# Designing a nanobody against a YlbF family regulator

The target is a bacterial YlbF family regulator: MSEVERLTDELCRAIRTSREYAEYKEAYKILEQYPGLLRETNELRRQNFELQNSEDSDGMFDRVETFRKNYAELRKHQEVSDFLQAELCLARMVQSIGNAVTGCLDMNVDFLD

The starting binder is a nanobody, and both chains are numbered sequentially rather than by an antibody scheme: QVQLQESGGGLVQAGDSLRLSCAASGRTVNFKGWGWFRQAPGKEREFVAASRDKNKYADSVKGRFTISRNNAKNTVYLQMNSLKPEDTAVYYCVALGSDREDGEPYPILRVYWGQGTQVTVSS

Folding the sequences together gives this model.
Amino acid sequence: MSEVERLTDELCRAIRTSREYAEYKEAYKILEQYPGLLRETNELRRQNFELQNSEDSDGMFDRVETFRKNYAELRKHQEVSDFLQAELCLARMVQSIGNAVTGCLDMNVDFLD
Amino acid sequence: QVQLQESGGGLVQAGDSLRLSCAASGRTVNFKGWGWFRQAPGKEREFVAASRDKNKYADSVKGRFTISRNNAKNTVYLQMNSLKPEDTAVYYCVALGSDREDGEPYPILRVYWGQGTQVTVSS
Repeated sequence: MSEVERLTDELCRAIRTSREYAEYKEAYKILEQYPGLLRETNELRRQNFELQNSEDSDGMFDRVETFRKNYAELRKHQEVSDFLQAELCLARMVQSIGNAVTGCLDMNVDFLD
Repeated sequence: QVQLQESGGGLVQAGDSLRLSCAASGRTVNFKGWGWFRQAPGKEREFVAASRDKNKYADSVKGRFTISRNNAKNTVYLQMNSLKPEDTAVYYCVALGSDREDGEPYPILRVYWGQGTQVTVSS
């Protein structure tokens, strides 16, 4: 096992035992107790993915406005808001790690010009 | 804050052409689409054109209006040919931006509106 592989395993272990991951798991467990809210949350997350990646311009402003209205209503539920906040905190930690990993390299990217 | 500013409006005669521009400034977001709406006095705002990977036009302007954009400049254009008095309205630029807002675990889309530019077509 290379030194890089060993440290990667240690990092993954640290992430799995982190406060951020524990809070995410707990918030999800609480949200699961409300299957209707969980389904609505998953539906709106899927809709956001579709809106972000759609190539279709037909009615796109109306669809986004409707999505944002429904999302705001769903976020009034504390269990949903707590889950989304816990997810944000976990995502920020993971993104920070990713940025540190890629940022430690001086890679030539002139082909992207 | 994201700001959209329209320009190029004015008074023209029926049959004339006019080119509207709209530039985004302020906070950087990932713009996913652009469009134009218009509102005539005493009427509700109506869709004119939208541009993403595919363009869409209101039936009343098809063949006369062309939406285009310069993504490098965060600018959208509306070329309006064969103008009619019925085209008289305030024209609003609109954009879809994707951004990570406070409290959101992932980027979400938002609609941004410009302040409008007057187009008047006399007969």

All structures and binding effects described here are computed, and none has been measured.

## CDR3 along the target's helices

The first variant makes two mutations in the binder, G to S at position 35 and L to T at position 109. G35, in CDR1, only grazes the target's F61. L109, in CDR3, rests against the target's L51, Q52 and V64, and its backbone hydrogen-bonds to R68.

In a word, the prediction is worse, and by a wide margin. The variant cannot be placed reliably on the target. Threonine may be too short and polar to replace the leucine, or serine may crowd a spot where glycine fits, but the two effects cannot be separated. The starting design remains the parent sequence.

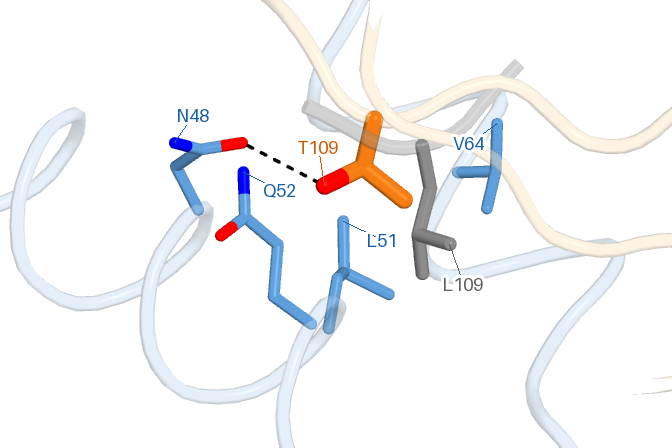
L to T at binder position 109 beside the target's N48, L51, Q52 and V64, with the old side chain gray, the new one orange and target residues blue. These views use one predicted model apiece and draw its polar contacts as dashes; the text counts only contacts that most of the models share.

The next mutation is P to G at position 105, where the CDR3 proline lies against the target's L84.

Probably, this leaves the binder holding the target much more tightly. The glycine itself only brushes the target's L88, but other contacts shift. Binder D99 gains a salt bridge to the target's R68 and binder K56 settles against D58, while hydrogen bonds from binder S98 and E104 disappear, as does the contact of binder R52 with the target's S57. Proline restricts the backbone and glycine frees it, so the loop plausibly relaxes into a better fit. This variant becomes the parent sequence.

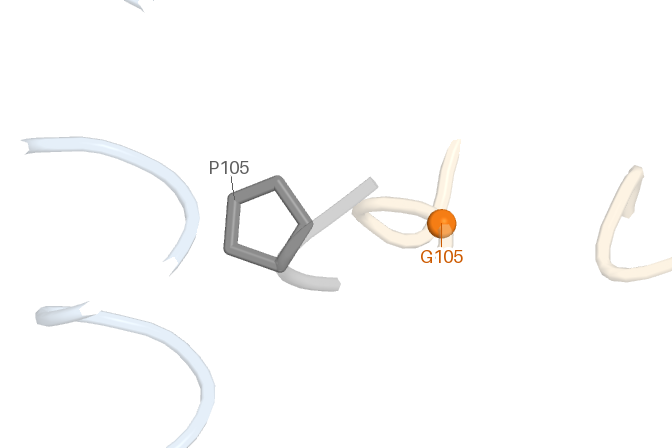
P to G at binder position 105, with the old binder laid onto the new pose and no target residue near enough to draw.

Next door comes Y to F at position 106. In the parent sequence, this tyrosine sits against the target's Y71 and L84 and hydrogen-bonds to E87.

The predicted interaction with the target suffers. Phenylalanine still meets Y71 and L84 and also reaches R45 and N48, but it has no hydroxyl to offer E87. Binder S98 and E104 recover their hydrogen bonds, while D99 loses its salt bridge. The hydroxyl probably helps fix the ring, and with it the loop, in position. The tyrosine stays.

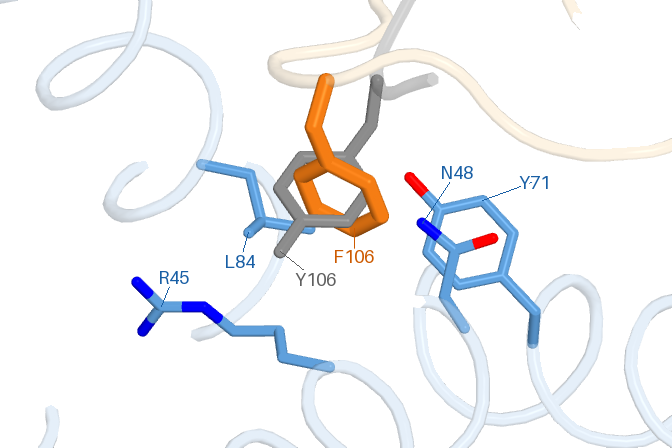
Y to F at binder position 106 among the target's R45, N48, Y71 and L84, with the old binder laid onto the new pose.

## CDR2 and the target's loop

The following variant combines A to M at position 50 with E to K at position 104. A50, in CDR2, lightly touches the target's S57, M60 and F61, and E104, in CDR3, lightly touches Q85 and L88.

This variant is likely to bind far less avidly than the parent sequence. Methionine presses against the alanine's neighbors, and lysine stays as loosely engaged as glutamate was. Binder R52 and K54 lose contacts with the target's S54 and S57, and the D99 salt bridge goes. Methionine may push CDR2 away, or the charge reversal may disturb CDR3. Neither mutation is kept.

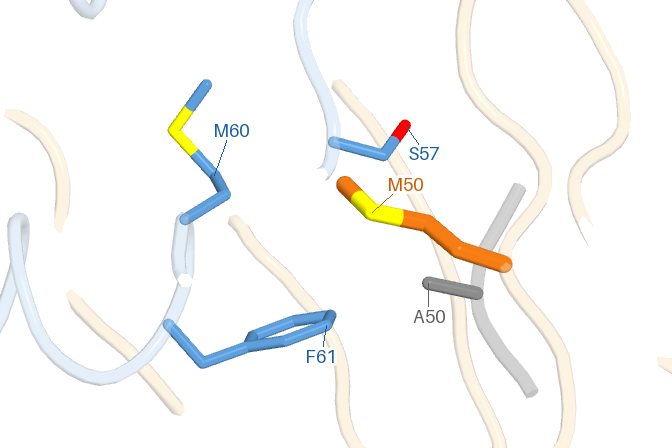
A to M at binder position 50, with the target's S57, M60 and F61.

Another pair is A to T at position 50 and D to N at position 53. The alanine makes the same light contacts, while D53 lies against the target's E55, one negative charge beside another.

With these mutations, predicted binding goes down. Threonine adds no firm contact, and the asparagine's backbone hydrogen-bonds to the target's D56. Binder K54 switches from the target's S57 to D56, and binder R52 changes its hold on S54. Removing a charge repulsion would be expected to help, so the rearrangement or the branched threonine may cost more than is gained. The parent sequence stands.

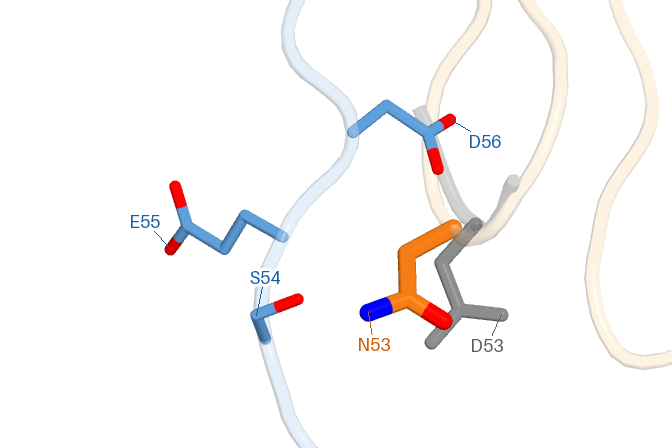
D to N at binder position 53, with the target's S54, E55 and D56.

## The CDR3 tip and the surface around target F61

A single mutation follows, E to Y at position 104, where the glutamate only skims the target's Q85 and L88.

When it is applied, contact with the target should strengthen. Tyrosine lies against the target's R75 and Q85, its backbone hydrogen-bonds to Q85, and binder Y106 now reaches L88. An uncharged side chain that can rest along these long polar residues appears to seat the loop better. Y104 enters the parent sequence.

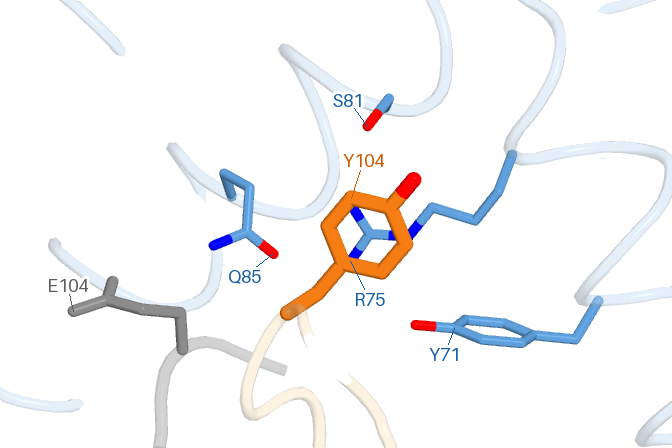
E to Y at binder position 104, with the target's Y71, R75, S81 and Q85.

Then comes Y to R at position 104, replacing the ring that meets the target's R75 and Q85.

The one-word verdict on predicted binding is worse. Arginine still touches R75, but it brings a like charge close and loses the hold on Q85. Repulsion is the likely cause, and Y104 is retained.

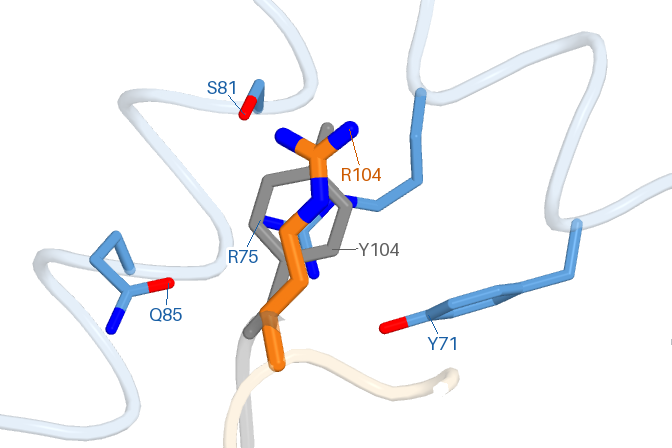
Y to R at binder position 104, with the target's Y71, R75, S81 and Q85.

The next variant pairs G to R at position 35 with A to P at position 95, in CDR3. Both original residues are small and make only glancing contact with the target's F61.

The pair probably leaves the binder attached far less tightly, and no dependable bound arrangement emerges. Arginine may find no room, and proline may distort the strand leading into CDR3. Either could be responsible, and both are dropped.

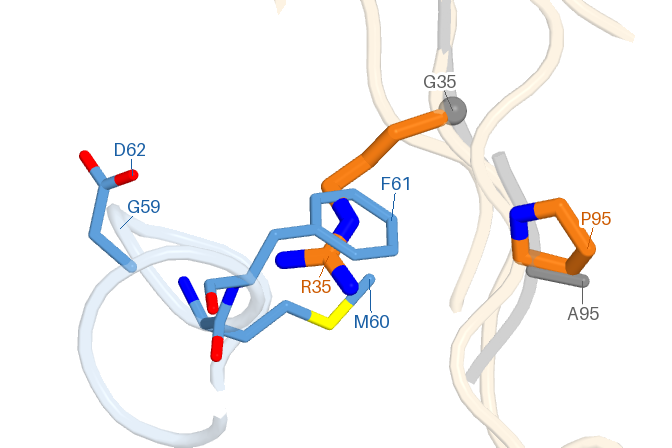
G to R at binder position 35 and A to P at position 95, laid onto the earlier design's pose near the target's G59, M60, F61 and D62.

Back at the loop tip, the mutation is Y to T at position 104, again replacing the side chain against the target's R75 and Q85.

The modelled interaction is essentially unaffected. Threonine keeps the contact with R75 and the backbone hydrogen bond to Q85, although binder Y106 lets go of L88. The aromatic ring therefore seems dispensable. What tyrosine and threonine share is a lack of charge and that backbone bond. With no clear gain, the parent sequence keeps tyrosine.

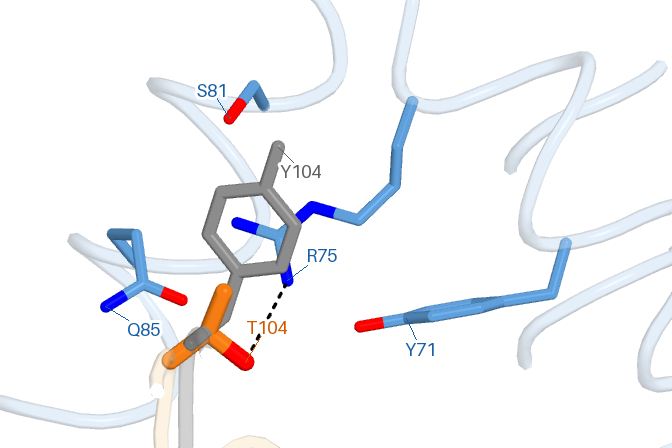
Y to T at binder position 104, with the target's Y71, R75, S81 and Q85.

Toward the end of CDR3 comes V to Y at position 111. The valine nestles against the target's F61, V64 and E65.

This variant is expected to bind much less avidly than the parent sequence, and its position on the target becomes uncertain. A space that suits valine probably cannot take a large ring without forcing the proteins apart. V111 stays.

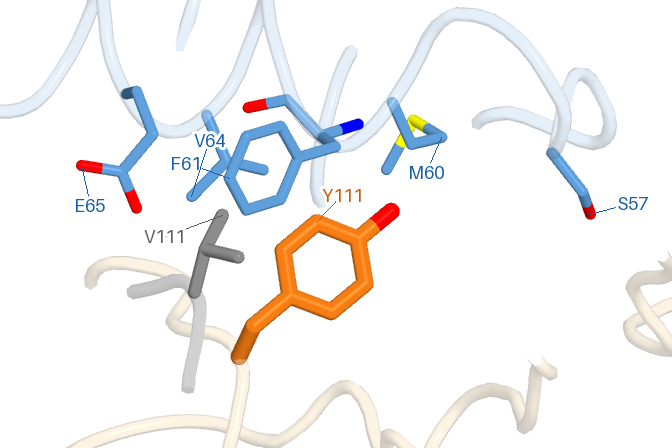
V to Y at binder position 111, with the target's S57, M60, F61, V64 and E65.

## CDR2 and the first half of CDR3

Two mutations now come together, D to R at position 53 and L to I at position 96. D53 faces the like charge of the target's E55, and L96, in CDR3, contacts the target's M60 and V64.

If these are made, computed binding goes up. Arginine turns the repulsion into a salt bridge with E55, while isoleucine keeps M60 and V64 and adds F61. Both changes make chemical sense, but neither is tested alone, so the credit belongs to the pair. Both join the parent sequence.

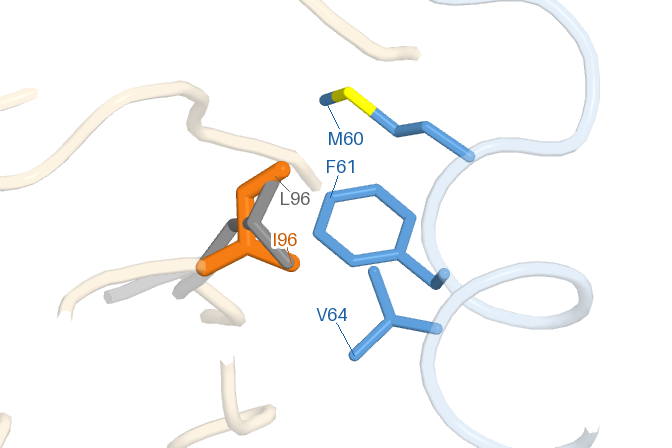
L to I at binder position 96, with the target's M60, F61 and V64.

Next is R to G at position 52. This CDR2 arginine hydrogen-bonds to the backbone of the target's L51, Q52 and S54 and lies across S54, E55, S57 and M60.

With glycine here, the hold on the target should persist about unchanged. Glycine makes no lasting contact, and binder L109 loses its backbone bond to the target's R68. However, binder K32 gains a hydrogen bond to the target's S54 backbone, and binder W113 gains one to E65. These may compensate, which suggests that a residue with many contacts can still be replaceable. The parent sequence is unchanged.

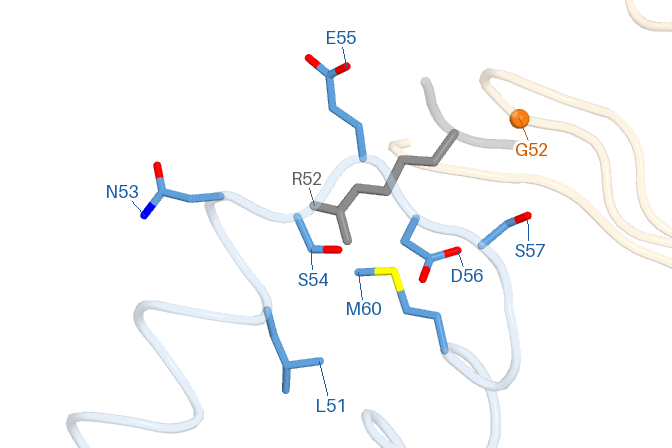
R to G at binder position 52, with the target's L51, M60 and the stretch from N53 to S57.

In CDR3, the next mutation is S to E at position 98, where the serine has no persistent contact with the target.

Summed up in a word, the prediction is neutral. Glutamate finds no steady partner either, probably because this position lies clear of the target. Serine is kept.

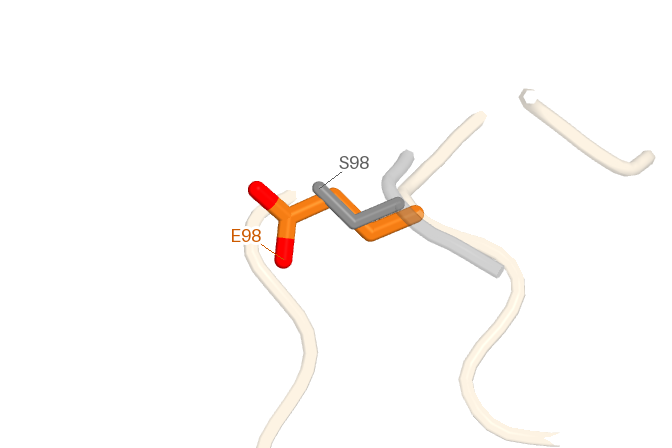
S to E at binder position 98, with no target residue near enough to draw.

Further along comes D to N at position 102. The aspartate rests against the target's Y71 and hydrogen-bonds to it.

This probably leaves the binder gripping the target less tightly. Asparagine only brushes Y71, and binder Y104 loses its packing against the target's Q85. The two side chains are nearly the same size, so the likely difference is that a charged carboxylate accepts the tyrosine's hydrogen bond better than an amide does. D102 remains.

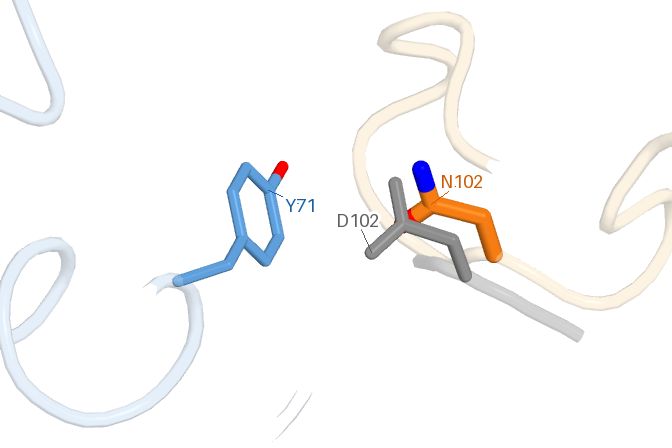
D to N at binder position 102, with the target's Y71.

Returning to CDR2, the mutation is R to Y at position 52, replacing the arginine that spans the target's L51, Q52 and adjoining loop.

The predicted interaction is little affected. Tyrosine hydrogen-bonds to the target's S54 backbone and covers E55, S57 and M60. Binder W113 engages the target's E65 and binder A50 meets F61, while binder K54 and L109 lose backbone bonds. Since glycine, tyrosine and arginine all fare similarly, the interface seems able to adjust around this position. Arginine stays.

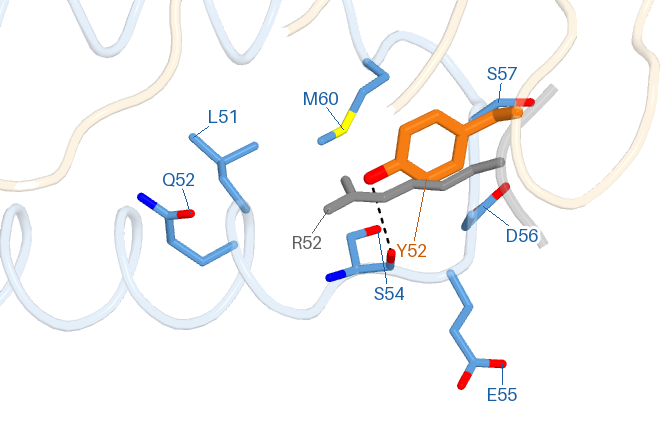
R to Y at binder position 52, with the target's L51, Q52, M60 and the stretch from S54 to S57.

## The second half of CDR3 and the edge of CDR2

The following variant carries G to E at position 105, where the glycine just grazes the target's L88 and R92.

It is likely to bind far less avidly than the parent sequence. Glutamate only brushes L88 and forms no salt bridge with R92. Binder G103 gains a backbone bond to R92, but binder D99 loses the target's R68 and D102 loses Y71. Together with the proline comparison, this suggests that the loop needs glycine's flexibility or small size to align its neighbors. G105 is retained.

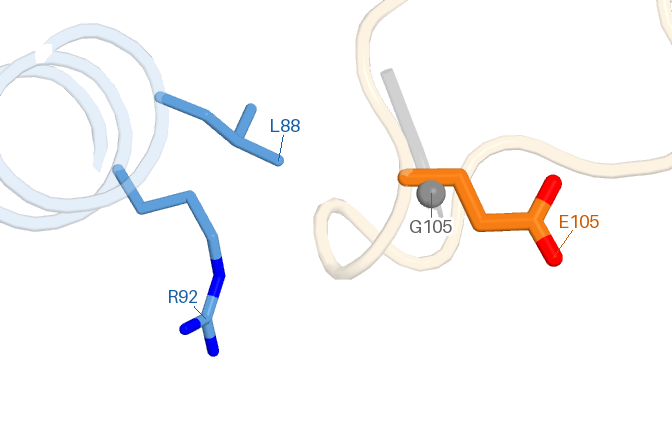
G to E at binder position 105, with the target's L88 and R92.

Next comes L to E at position 109, alone. The leucine fits against the target's L51, Q52 and V64, with a backbone bond to R68.

Here predicted binding drops sharply, and no trustworthy complex is obtained. Burying a charge against L51 and V64 is probably costly. The earlier variant containing threonine fits this need for a nonpolar side chain, although it carries a second mutation. Leucine stays.

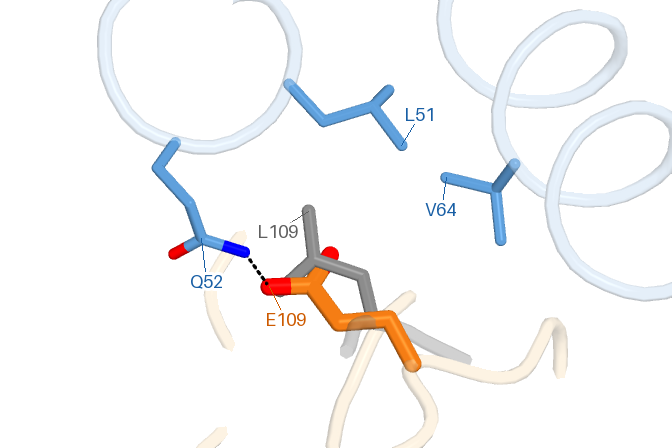
L to E at binder position 109, with the target's L51, Q52 and V64.

Y to F at position 106 now recurs in the current parent sequence, where the tyrosine still touches the target's Y71 and L84 and hydrogen-bonds to E87.

When it is applied, contact with the target should weaken greatly. The ring again reaches R45 and N48 and loses E87. Binder I108 gains contact with the target's R68, but binder D102 leaves Y71 and Y104 leaves R75. The same direction in two backgrounds supports the inference that the hydroxyl anchors the loop, and tyrosine is kept.

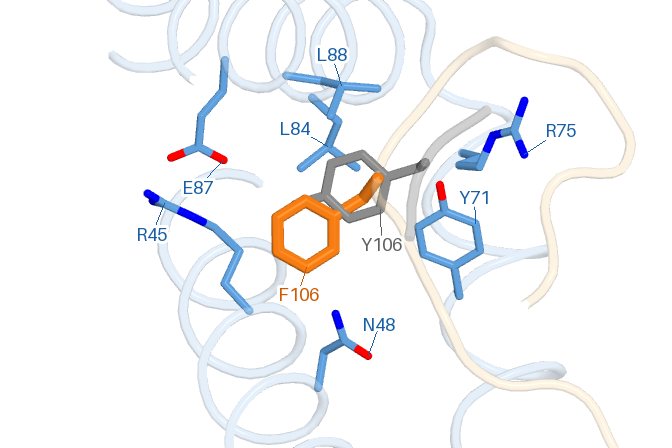
Y to F at binder position 106, with the target's R45, N48, Y71, R75, L84, E87 and L88.

At the edge of CDR2 comes K to N at position 56. The lysine lies against the target's D58.

In a word, the computed effect is neutral. Asparagine hydrogen-bonds to D58, and its backbone bonds to the target's S57. One polar contact seems to substitute for another, and the parent sequence keeps lysine.

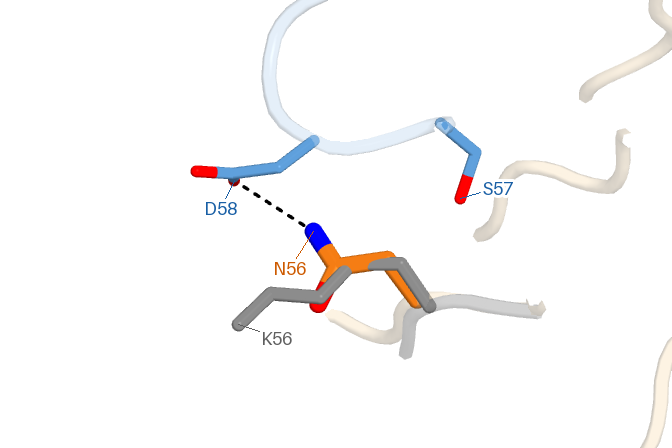
K to N at binder position 56, with the target's S57 and D58.

## What the target wants from a binder

The best design carries D to R at position 53, L to I at position 96, E to Y at position 104 and P to G at position 105. It is predicted to bind far better than the starting nanobody, with a confidently modelled interface.

Its sequence is: QVQLQESGGGLVQAGDSLRLSCAASGRTVNFKGWGWFRQAPGKEREFVAASRRKNKYADSVKGRFTISRNNAKNTVYLQMNSLKPEDTAVYYCVAIGSDREDGYGYPILRVYWGQGTQVTVSS

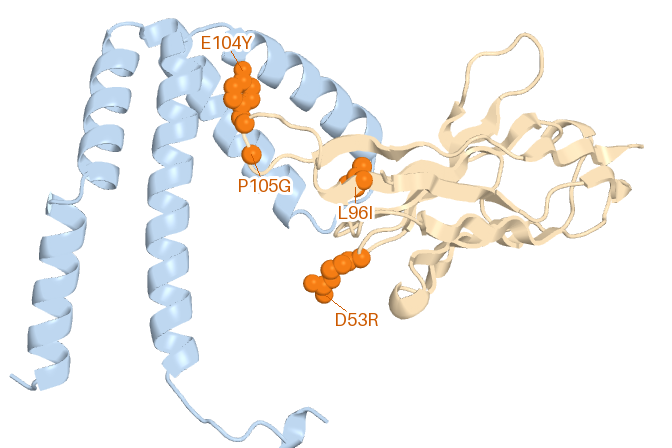
The final complex, with the target pale blue, the binder pale orange and the side chains that differ from the start as orange spheres.

The predictions favor a close-fitting nonpolar core over the target's L51, M60, F61 and V64, supplied by binder F37, V94, I96, L109 and V111. A charge at position 109 or a bulky ring at 111 is strongly disfavored. Keeping binder positions 35, 50 and 95 small is prudent, though they are only changed in pairs of mutations.

At the CDR3 tip, the predictions favor glycine at 105, aspartate at 102 for the target's Y71, and tyrosine at 106 for its E87, with binder D99 left in reach of the target's R68. Position 104 does best with an uncharged residue such as tyrosine or threonine, and a positive charge beside the target's R75 is best avoided.

In CDR2, they favor arginine at 53 opposite the target's E55, on evidence shared with isoleucine at 96. Binder positions 52 and 56, like 98 in CDR3, tolerate the substitutions tried and appear to offer the most freedom.